# Mutating a nanobody against a MIP18 family-like domain

The target is a MIP18 family-like domain-containing protein from Thermodesulfobacteriota, and the sequence here may be just one domain of it.

Target sequence: MQALENLIIQALSKVIDPATGIDVIRMRLIPDANMDKEGNVKIVFRPSSPVCPLAYKLAYDIKRAIKDIEGVKSVAIKVEGFRDAKKLETILGEI

The site spans the target's first helix around Glu5 and Ile9, a helical stretch bearing Ile25 and Arg26, a loop with Arg28, Ile30 and Pro31, and a strand from Asp32 to Met35. The binder is a nanobody of 113 residues.

Starting sequence: QVQLQESGGGLVQPGGSLRLSCAASGTSRILLELGWYRQAPGKERELVASILALDDTTYAESVEGRFTISRDNVKNTLYLQMNSLKPEDTAMYYCRDDYSGSWGQGTQVTVSS

Here is the predicted structure of the unmutated complex.
């Protein structure tokens, strides 16, 4: 459990917002993260604005960074504070 | 629901040191940002120090250089090392999970000659 959590944090720290050069954890774009005992991960993603032009890219990068980590069974991304949150969540569910 | 339990408070002379601990339990959440706050009698609760995952830290100006925040992700424990304590550091100290807004019950620190 704790080793897998550290792998998830390390992976997220490599997801960089190209507009700032800063990772999504330091930018506080992930206000919450959760993992159950089976390896099902839930990430809350909050882009920097409701109309952030990079929201799709960053959310995609977040899911890709985590989904193939050994021990991760699934990744669900809840999108908050974004105009098209439901559309983005639907797209993320397809990958 | 995260459960936070502070310990390590006490009575200490000026110039002394204390180490506070905060044990986090009862949650499946990955705790990405944790903090220490304090409240002196008659004052508002204020941030003392905070720490993100991967150890990015922030300190209140009044404690910088004297206090050190750290965390042990294996033990799910947050620490505050307090050195060079002054009477104005007297307060109830609280640990907090900043996203959920959950607080511990607090531990008293009293700096008095």
């Amino acid at each position: 459990m704790q080793a897998l959590e550290n792998l998830i944090i390390q992976a997220l720290s490599k997801v960089i917002d190209p507009a700032t050069g800063i990772d999504v954890i330091r930018m506080r774009l992930i206000p919450d993260a959760n993992m159950d005992k089976e390896g099902n991960v839930k990430i809350v993603f909050r882009p920097s604005s409701p109309v952030c032009p990079l929201a799709y890219k960053l959310a995609y990068d977040i899911k890709r960074a985590i989904k193939d980590i050994e021990g991760v069974k699934s990744v669900a991304i809840k999108v908050e504070g974004f105009r098209d949150a439901k559309k983005l969540e639907t797209i993320l569910g397809e990958i | 629901q995260v459960q936070l339990q502070e310990s390590g408070g006490g009575l200490v002379q000026p110039g002394g040191s204390l180490r506070l601990s905060c044990a986090a339990s009862g949650t499946s959440r990955i705790l990405l940002e944790l903090g220490w706050y304090r409240q002196a009698p008659g004052k508002e609760r204020e941030l003392v120090a905070s720490i993100l995952a991967l150890d990015d830290t922030t300190y209140a100006e009044s404690v910088e250089g004297r206090f050190t925040i750290s965390r042990d992700n294996v033990k799910n424990t947050l620490y505050l090392q307090m050195n060079s304590l002054k009477p104005e550091d007297t307060a109830m100290y609280y640990c907090r999970d900043d996203y959920s807004g959950s607080w511990g019950q607090g531990t008293q620190v009293t700096v008095s000659s």

Numbering runs sequentially along each chain and follows no antibody scheme. Each step mutates the template, the best binder so far, and is compared with it. All structures and binding changes come from computational modelling, not from measurement.

## Step 1: p.Glu33Thr and p.Tyr99Glu

Relative to the template, p.Glu33Thr with p.Tyr99Glu is predicted to leave complex formation about the same. In the binder's CDR1, Glu33 forms a salt bridge with target Arg28, which Thr33 reduces to a hydrogen bond. In its CDR3, Tyr99 lies against target Pro31 and Asp32; Glu99 keeps the proline contact and forms its own bridge to target Arg28. One acid may simply stand in for the other. Neither mutation is kept.

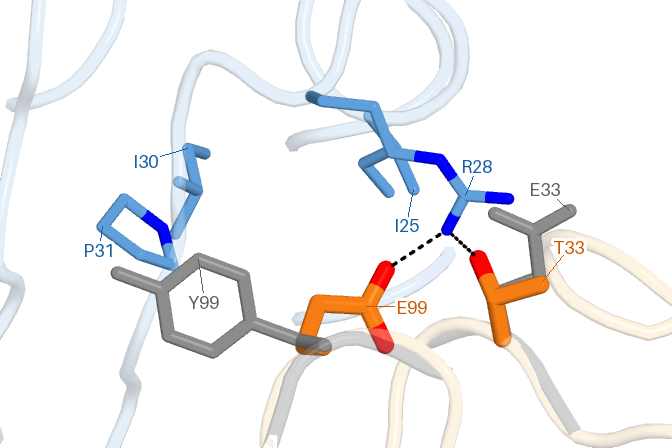
Mutations p.Glu33Thr and p.Tyr99Glu (old side chains gray, new orange) near target Ile25, Arg28, Ile30 and Pro31 (blue), with the old binder laid onto the new pose. Dashes in these pictures mark polar contacts in a single prediction; the text follows the consensus of the predictions, so the two can differ.

## Step 2: p.Leu52Ala and p.Asp56Asn

Swapped into the template, p.Leu52Ala and p.Asp56Asn impair predicted binding. In the binder's CDR2, Leu52 rests against target Arg26 and Arg28, while Asp56 packs and pairs its charge with target Arg26. The variant cannot be placed reliably. Removing bulk and charge together plausibly loosens the hold on these arginines, and the template stays.

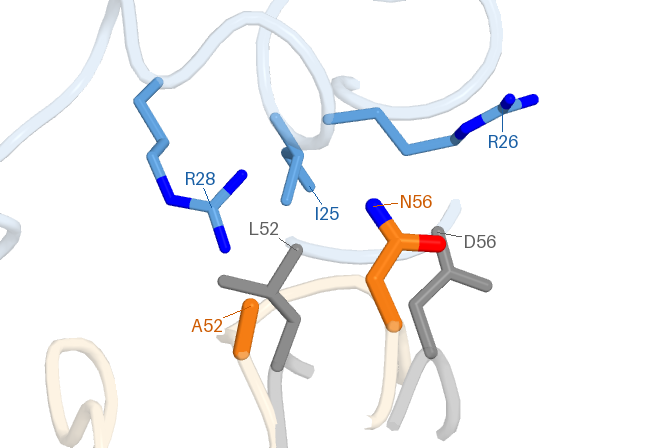
Mutations p.Leu52Ala and p.Asp56Asn, overlaid on the earlier pose, with target Ile25, Arg26 and Arg28.

## Step 3: p.Glu33Pro and p.Tyr99Phe

The computed result for p.Glu33Pro with p.Tyr99Phe is far weaker binding. No trustworthy pose emerges, and both are dropped. Proline cannot keep the salt bridge to target Arg28 and may distort the binder's backbone, while phenylalanine removes the hydroxyl from the ring beside target Pro31 and Asp32. Their effects cannot be separated.

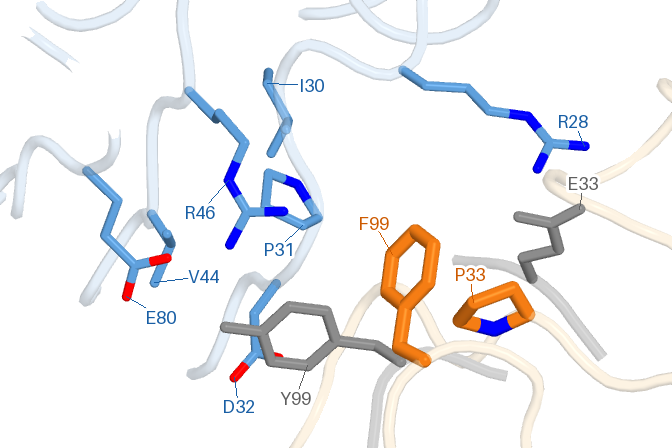
Mutations p.Glu33Pro and p.Tyr99Phe with target Arg28, Ile30, Pro31 and Asp32.

## Step 4: p.Arg29Trp and p.Ile30Trp

Compared with the template, the variant with p.Arg29Trp and p.Ile30Trp is predicted to bind far worse. Binder Arg29 normally forms a salt bridge with target Asp32. Binder Ile30 nestles among target Glu5, Ile8, Ile9 and Ala33, bonding backbone to backbone with that alanine. The new pose is uncertain, but the charge pair is gone and tryptophan may be too large for the space between helix and strand. The template stands.

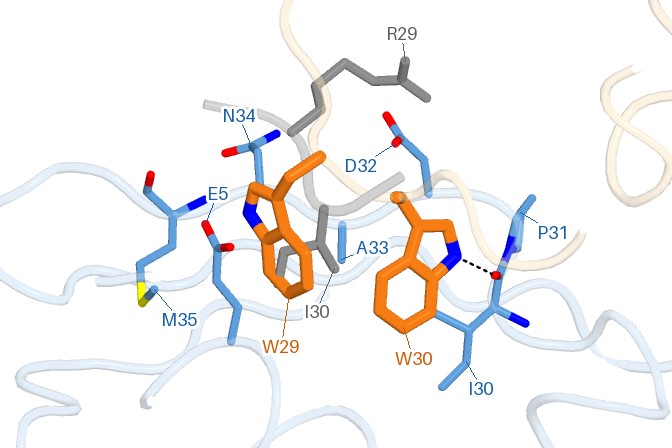
Mutations p.Arg29Trp and p.Ile30Trp with target Glu5 and Ile30 through Met35.

## Step 5: p.Leu52Phe and p.Asp56Ser

For p.Leu52Phe with p.Asp56Ser, predicted binding is roughly steady. Binder Phe52 still touches target Arg26 but leaves Arg28, and binder Ser56 replaces the salt bridge to target Arg26 with a hydrogen bond. Added packing may compensate: binder Leu32 reaches target Ile25, and binder Tyr99 reaches target Arg28 and Ile30. The bridge seems dispensable in this setting, though the pair is not adopted.

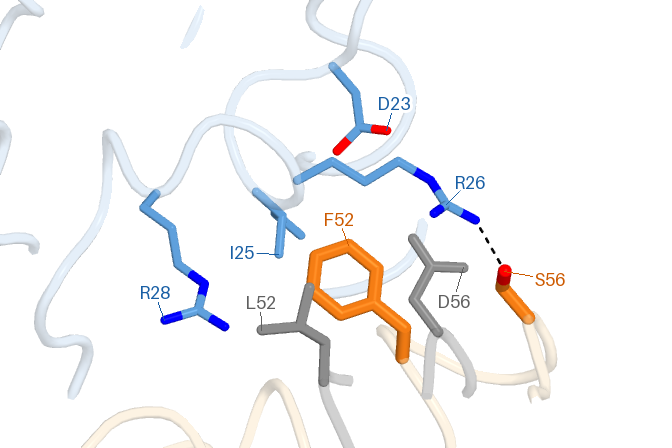
Mutations p.Leu52Phe and p.Asp56Ser with target Asp23, Ile25, Arg26 and Arg28.

## Step 6: p.Ile30Leu and p.Glu33Tyr

In the model, p.Ile30Leu with p.Glu33Tyr seems to leave complex formation essentially unaffected. Binder Leu30 reproduces the isoleucine's contacts. Binder Tyr33 gives up the salt bridge but lies against target Ile25, Arg28 and Ile30, hydrogen bonding to the backbone of the last. Packing apparently can replace charge pairing here. The template is unchanged.

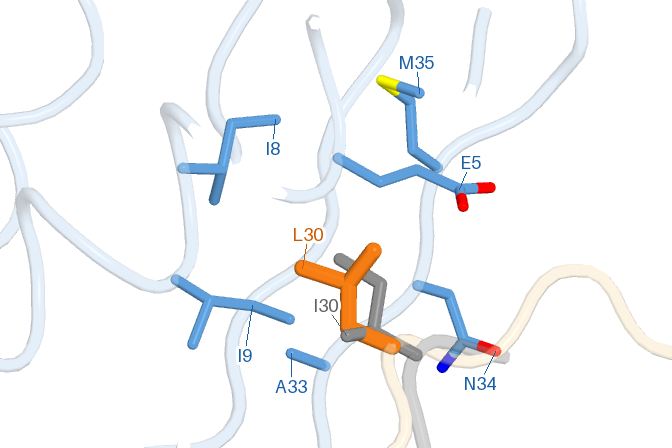
Mutation p.Ile30Leu among target Glu5, Ile8, Ile9 and Ala33.

## Step 7: p.Tyr99Arg

Introduced into the template, p.Tyr99Arg boosts predicted binding. Where the tyrosine leans on target Pro31 and Asp32, binder Arg99 hydrogen bonds to the backbone of target Ile30 and Pro31. Arginine is a long, flexible donor suited to exposed carbonyls, which seems to outweigh the nearby positive charge of target Arg28.

The pose also shifts, bringing binder Leu31 against target Ile30 and Ala33 and moving binder Leu54 from target Ile9 to Ser13. The mutation joins the template.

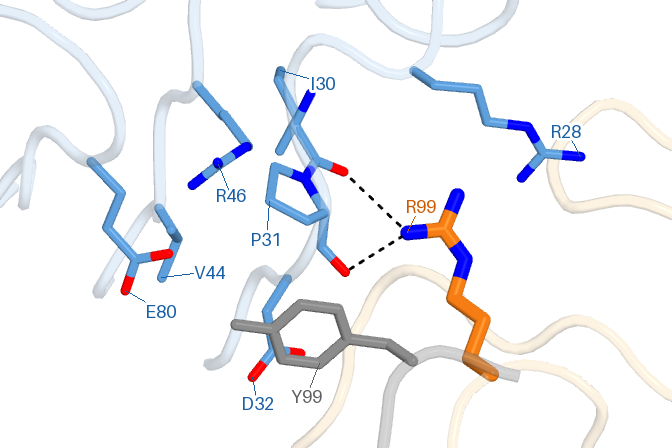
Mutation p.Tyr99Arg with target Arg28, Ile30, Pro31 and Asp32.

## Step 8: p.Ile30Thr and p.Leu54Phe

Computation gives far weaker binding for p.Ile30Thr with p.Leu54Phe. In the template, binder Ile30 now also touches target Asn34 and Met35, and binder Leu54 sits against target Ser13, Ile25 and Arg26. Threonine brings a hydroxyl to a largely nonpolar pocket and phenylalanine could crowd its neighbors, but without a dependable pose both explanations are conjecture. Neither is retained.

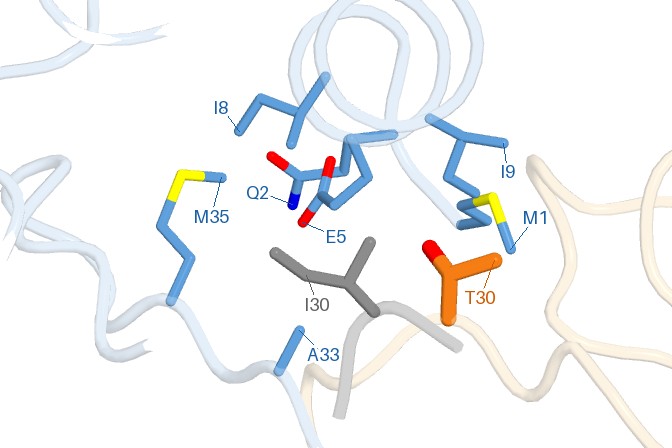
Mutation p.Ile30Thr, overlaid on the earlier pose, with target Glu5, Ile8, Ile9, Ala33 and Met35.

## Step 9: p.Ser28Thr and p.Leu54Gln

Set against the template, the variant with p.Ser28Thr and p.Leu54Gln is predicted to bind better. Binder Thr28 keeps the serine's hydrogen bond to target Asn34 and its backbone pairing with target Met35. Binder Gln54 still packs against target Ile25 and Arg26 and adds hydrogen bonds to target Ser13 and Asp23, while binder Leu31 gains target Ile9.

An amide may suit this partly polar patch, and beta-branched threonine may steady an extended backbone. Both are carried forward, with neither credited alone.

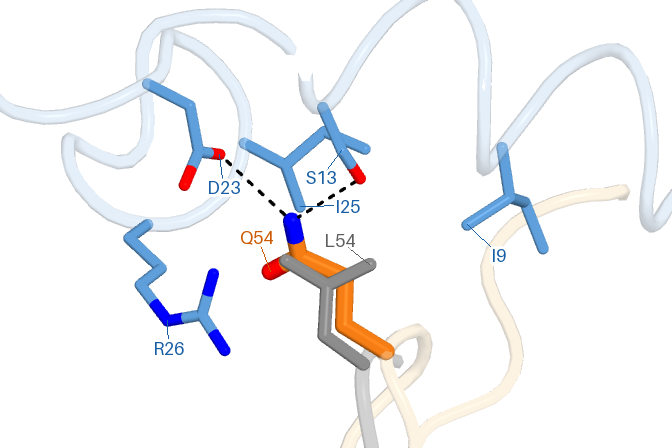
Mutation p.Leu54Gln with target Ser13, Asp23, Ile25 and Arg26.

## Step 10: p.Ile30Val and p.Leu31His

For p.Ile30Val with p.Leu31His, predicted binding is lower. Binder Val30 keeps the same partners with a smaller side chain. At binder position 31, histidine exchanges packing against target Ile9, Ile30 and Ala33 for hydrogen bonds to target Glu5. The pose moves, and binder Thr28 and Gln54 lose their bonds to target Asn34 and Ser13, respectively. The new polar contacts apparently fail to repay these losses, and the pair is dropped.

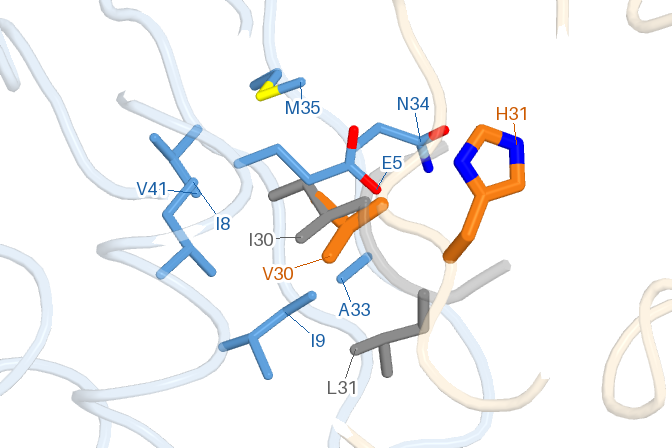
Mutations p.Ile30Val and p.Leu31His with target Glu5, Ile8, Ile9 and Ala33.

## Step 11: p.Leu52Ile

Relative to the template, p.Leu52Ile seems to make little difference to modelled complex formation. Binder Leu52 by now only grazes target Arg28, whereas Ile52 meets target Ile25. In the shifted pose, binder Leu32 gains target Ile25 and Ile30, and binder Arg99 bonds to the backbone of target Ile25. Binder Leu31 loses its packing, however, which may cancel the gains. The template keeps leucine.

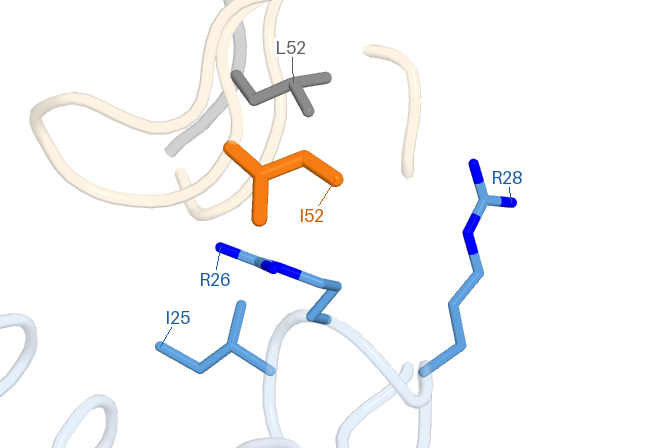
Mutation p.Leu52Ile with target Ile25, Arg26 and Arg28.

## Step 12: p.Ile30Leu and p.Leu31Val

Placed in the template, p.Ile30Leu and p.Leu31Val severely impair predicted binding. Both original residues pack against target Ile9 and Ala33, and the variant has no convincing pose. Leucine at binder position 30 is tolerated in step 6, so the cause could be the valine, the combination or the changed template. Hydrophobicity alone appears insufficient, and neither mutation is kept.

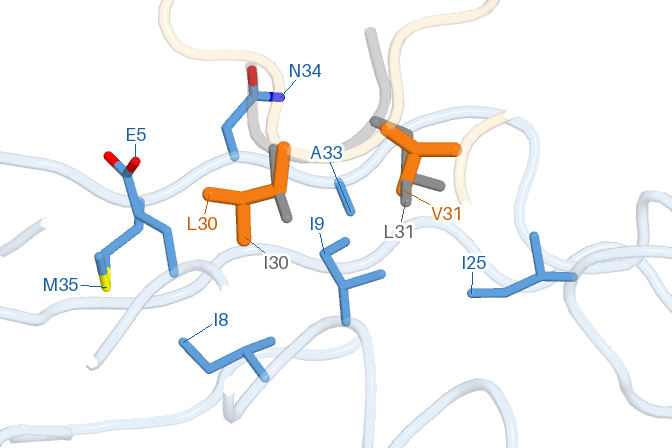
Mutations p.Ile30Leu and p.Leu31Val with target Ile8, Ile9, Ile25 and Ala33.

## Step 13: p.Asp56Tyr

The computed result for p.Asp56Tyr is weaker binding. Binder Tyr56 lies against target Arg26 but cannot form the aspartate's salt bridge. As the pose shifts, binder Leu52 and Ala53 gain target Ile25 and binder Leu31 loses its packing. Since serine is tolerated alongside phenylalanine in step 5, the cost may reflect bulk and repositioning as well as lost charge. Aspartate stays.

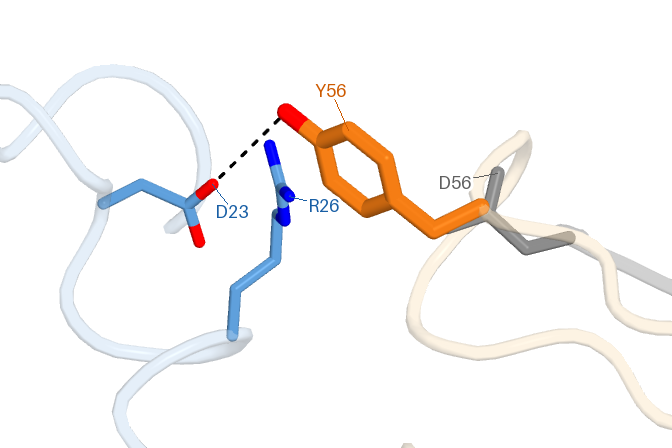
Mutation p.Asp56Tyr with target Asp23 and Arg26.

## Step 14: p.Leu52Ile and p.Asp98Ala

Judged against the template, the variant with p.Leu52Ile and p.Asp98Ala has better predicted binding. Binder Ile52 trades the leucine's glancing contact with target Arg28 for packing against target Ile25 and Arg26. As in step 11, the pose shifts and binder Leu32 engages while Leu31 withdraws. Binder Asp56 also settles against target Arg26.

Binder position 98, in CDR3, makes no consistent target contact before or after. Yet p.Leu52Ile alone is neutral, so the alanine appears to contribute, by itself or with the isoleucine. The contacts do not show how; an effect on the loop carrying binder Arg99 is one possibility. Both mutations enter the template.

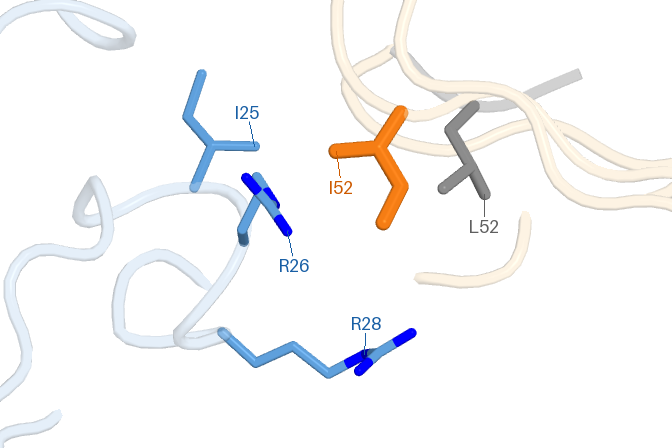
Mutation p.Leu52Ile beside target Ile25, Arg26 and Arg28.

## Step 15: p.Thr28Leu and p.Arg99Tyr

For p.Thr28Leu with p.Arg99Tyr, expected binding is much lower. Binder Leu28 keeps the backbone pairing and touches target Met35 and Asp36, but loses the hydrogen bond to target Asn34, as does the backbone of binder Arg29. Binder Arg99 bonds to the backbone of target Ile25 and Ile30, whereas Tyr99 merely rests on target Pro31. Lost hydrogen bonding at both sites is a likely cause, and the template stands.

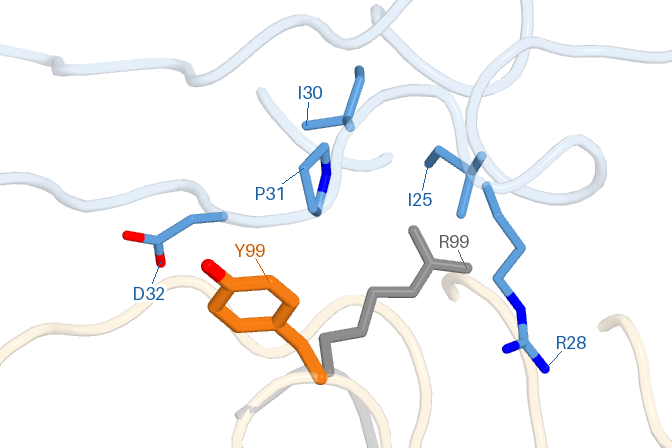
Mutation p.Arg99Tyr with target Ile25, Arg28, Ile30 and Pro31.

## Step 16: p.Thr28Ser and p.Ile52Leu

Relative to the template, p.Thr28Ser with p.Ile52Leu is predicted to strongly disfavor complex formation. Binder Ser28 makes the same bonds as threonine, while binder Leu52 leaves target Ile25 and Arg26 and only brushes Arg28. Binder Leu32 and Asp56 lose packing, although Leu31 recovers some. The loosening around target Ile25 may matter, but the contacts hardly explain so large a drop. Neither reversion is kept.

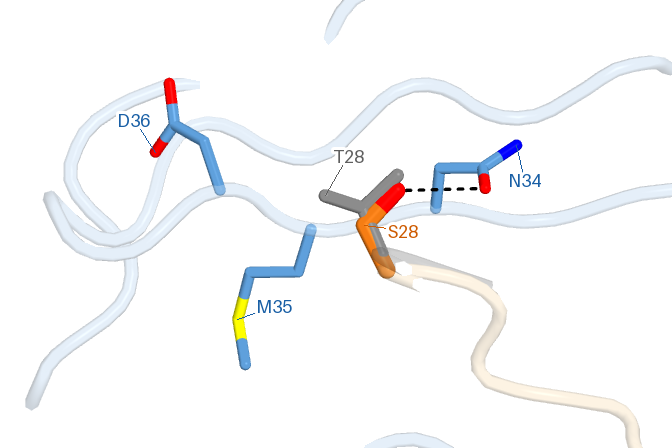
Mutation p.Thr28Ser with target Asn34, Met35 and Asp36.

## Step 17: p.Ile30Val and p.Leu31Ile

Swapped into the template, p.Ile30Val and p.Leu31Ile impair modelled binding. Binder Val30 again keeps the isoleucine's partners. Binder position 31 goes from skimming target Ile9 to a backbone hydrogen bond with target Glu5, and binder Arg29 loses its backbone bond to target Asn34. Valine may underfill the pocket, consistent with step 10, though it is not tested alone. The pair is set aside.

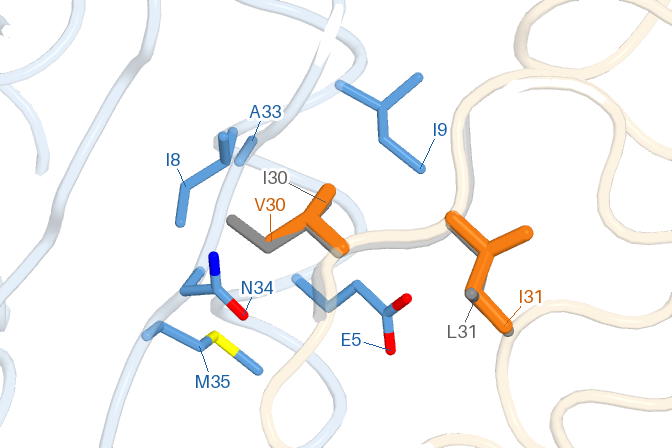
Mutations p.Ile30Val and p.Leu31Ile with target Glu5, Ile9, Ala33 and Asn34.

## Step 18: p.Ile30Thr and p.Arg99Tyr

Much weaker binding is computed for p.Ile30Thr with p.Arg99Tyr. The variant's placement is unreliable, so its contacts are unknown. Threonine presumably fits poorly beside target Ile8 and Ile9, and tyrosine probably forfeits the arginine's bonds to the target backbone. The template is unchanged.

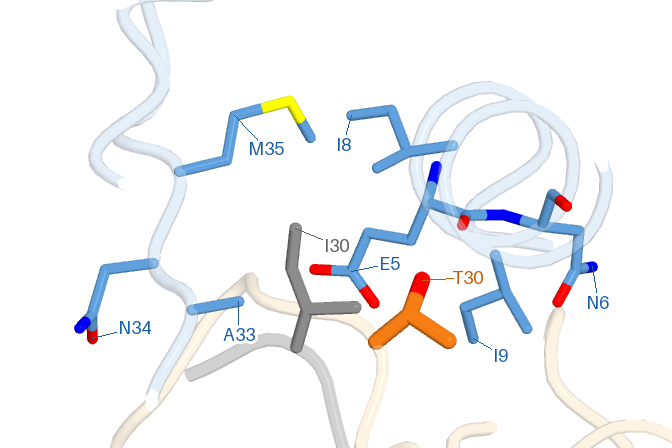
Mutation p.Ile30Thr, overlaid on the earlier pose, with target Glu5, Ile8, Ile9 and Ala33.

## Step 19: p.Thr28Asp and p.Arg99Leu

Compared with the template, the variant with p.Thr28Asp and p.Arg99Leu is predicted to bind worse. Binder Asp28 touches target Met35 and keeps the backbone pairing, but loses the bond to target Asn34. Binder Leu99, with no side-chain donor, scarcely reaches target Ile30 and Pro31. As in step 15, missing hydrogen bonds at either site could be responsible, and neither mutation is kept.

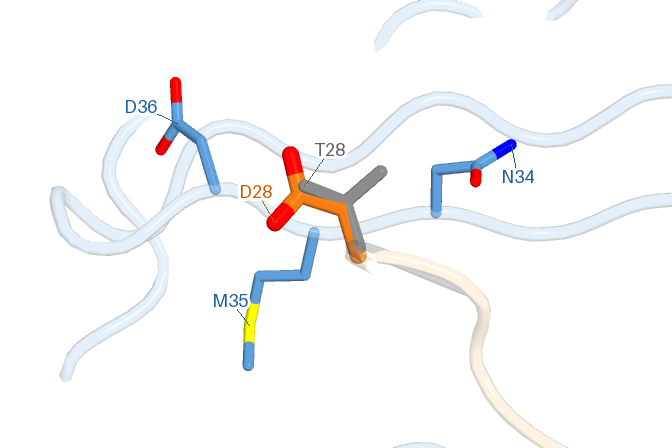
Mutation p.Thr28Asp with target Asn34, Met35 and Asp36.

## The final design

The best design is the template from step 14, carrying p.Ser28Thr, p.Leu52Ile, p.Leu54Gln, p.Asp98Ala and p.Tyr99Arg. It is predicted to bind far better than the starting nanobody, and its interface is modelled with moderate confidence. In this model, binder Gln54 hydrogen bonds to target Gln10, and Asn73 of the binder's framework contacts target Asn6.

Final sequence: QVQLQESGGGLVQPGGSLRLSCAASGTTRILLELGWYRQAPGKERELVASIIAQDDTTYAESVEGRFTISRDNVKNTLYLQMNSLKPEDTAMYYCRDARSGSWGQGTQVTVSS

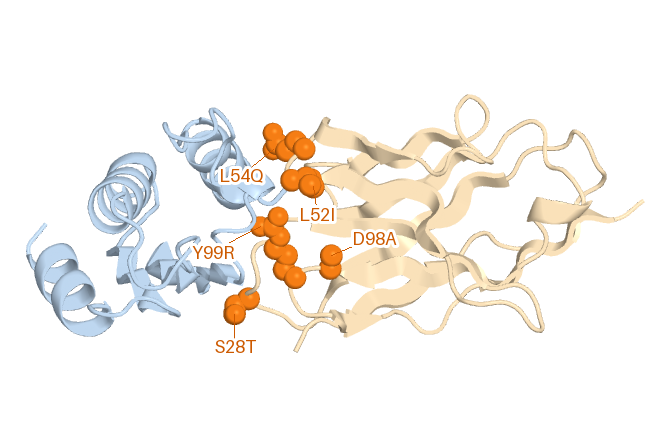
The final complex, with the target pale blue, the binder pale orange and side chains that differ from the start as orange spheres.

## What this target wants from a binder

The predictions favor a CDR1 that pairs its backbone with target Ala33 and Met35 and seats binder Ile30 between helix and strand. Around it, they favor a small hydroxyl residue at binder position 28 for target Asn34, threonine in the best design. That design also sets binder Arg29 against target Asp32, binder Leu32 against target Ile25 and Ile30, and binder Glu33 against target Arg28, though this last pairing appears replaceable.

In the binder's CDR2, the favored combination is Ile52 on target Ile25 and Arg26, a polar Gln54 whose partner varies between models, and an aspartate at position 56 facing target Arg26. In its CDR3, arginine at position 99, donating hydrogen bonds to the target backbone, is the one gain shown by a single mutation, and alanine beside it appears to help.

The predictions disfavor tyrosine at binder position 56. They also argue against valine, threonine or tryptophan at binder position 30, replacing binder Leu31, proline at binder position 33, and giving up binder Thr28, Ile52 or Arg99, although these warnings all rest on paired mutations.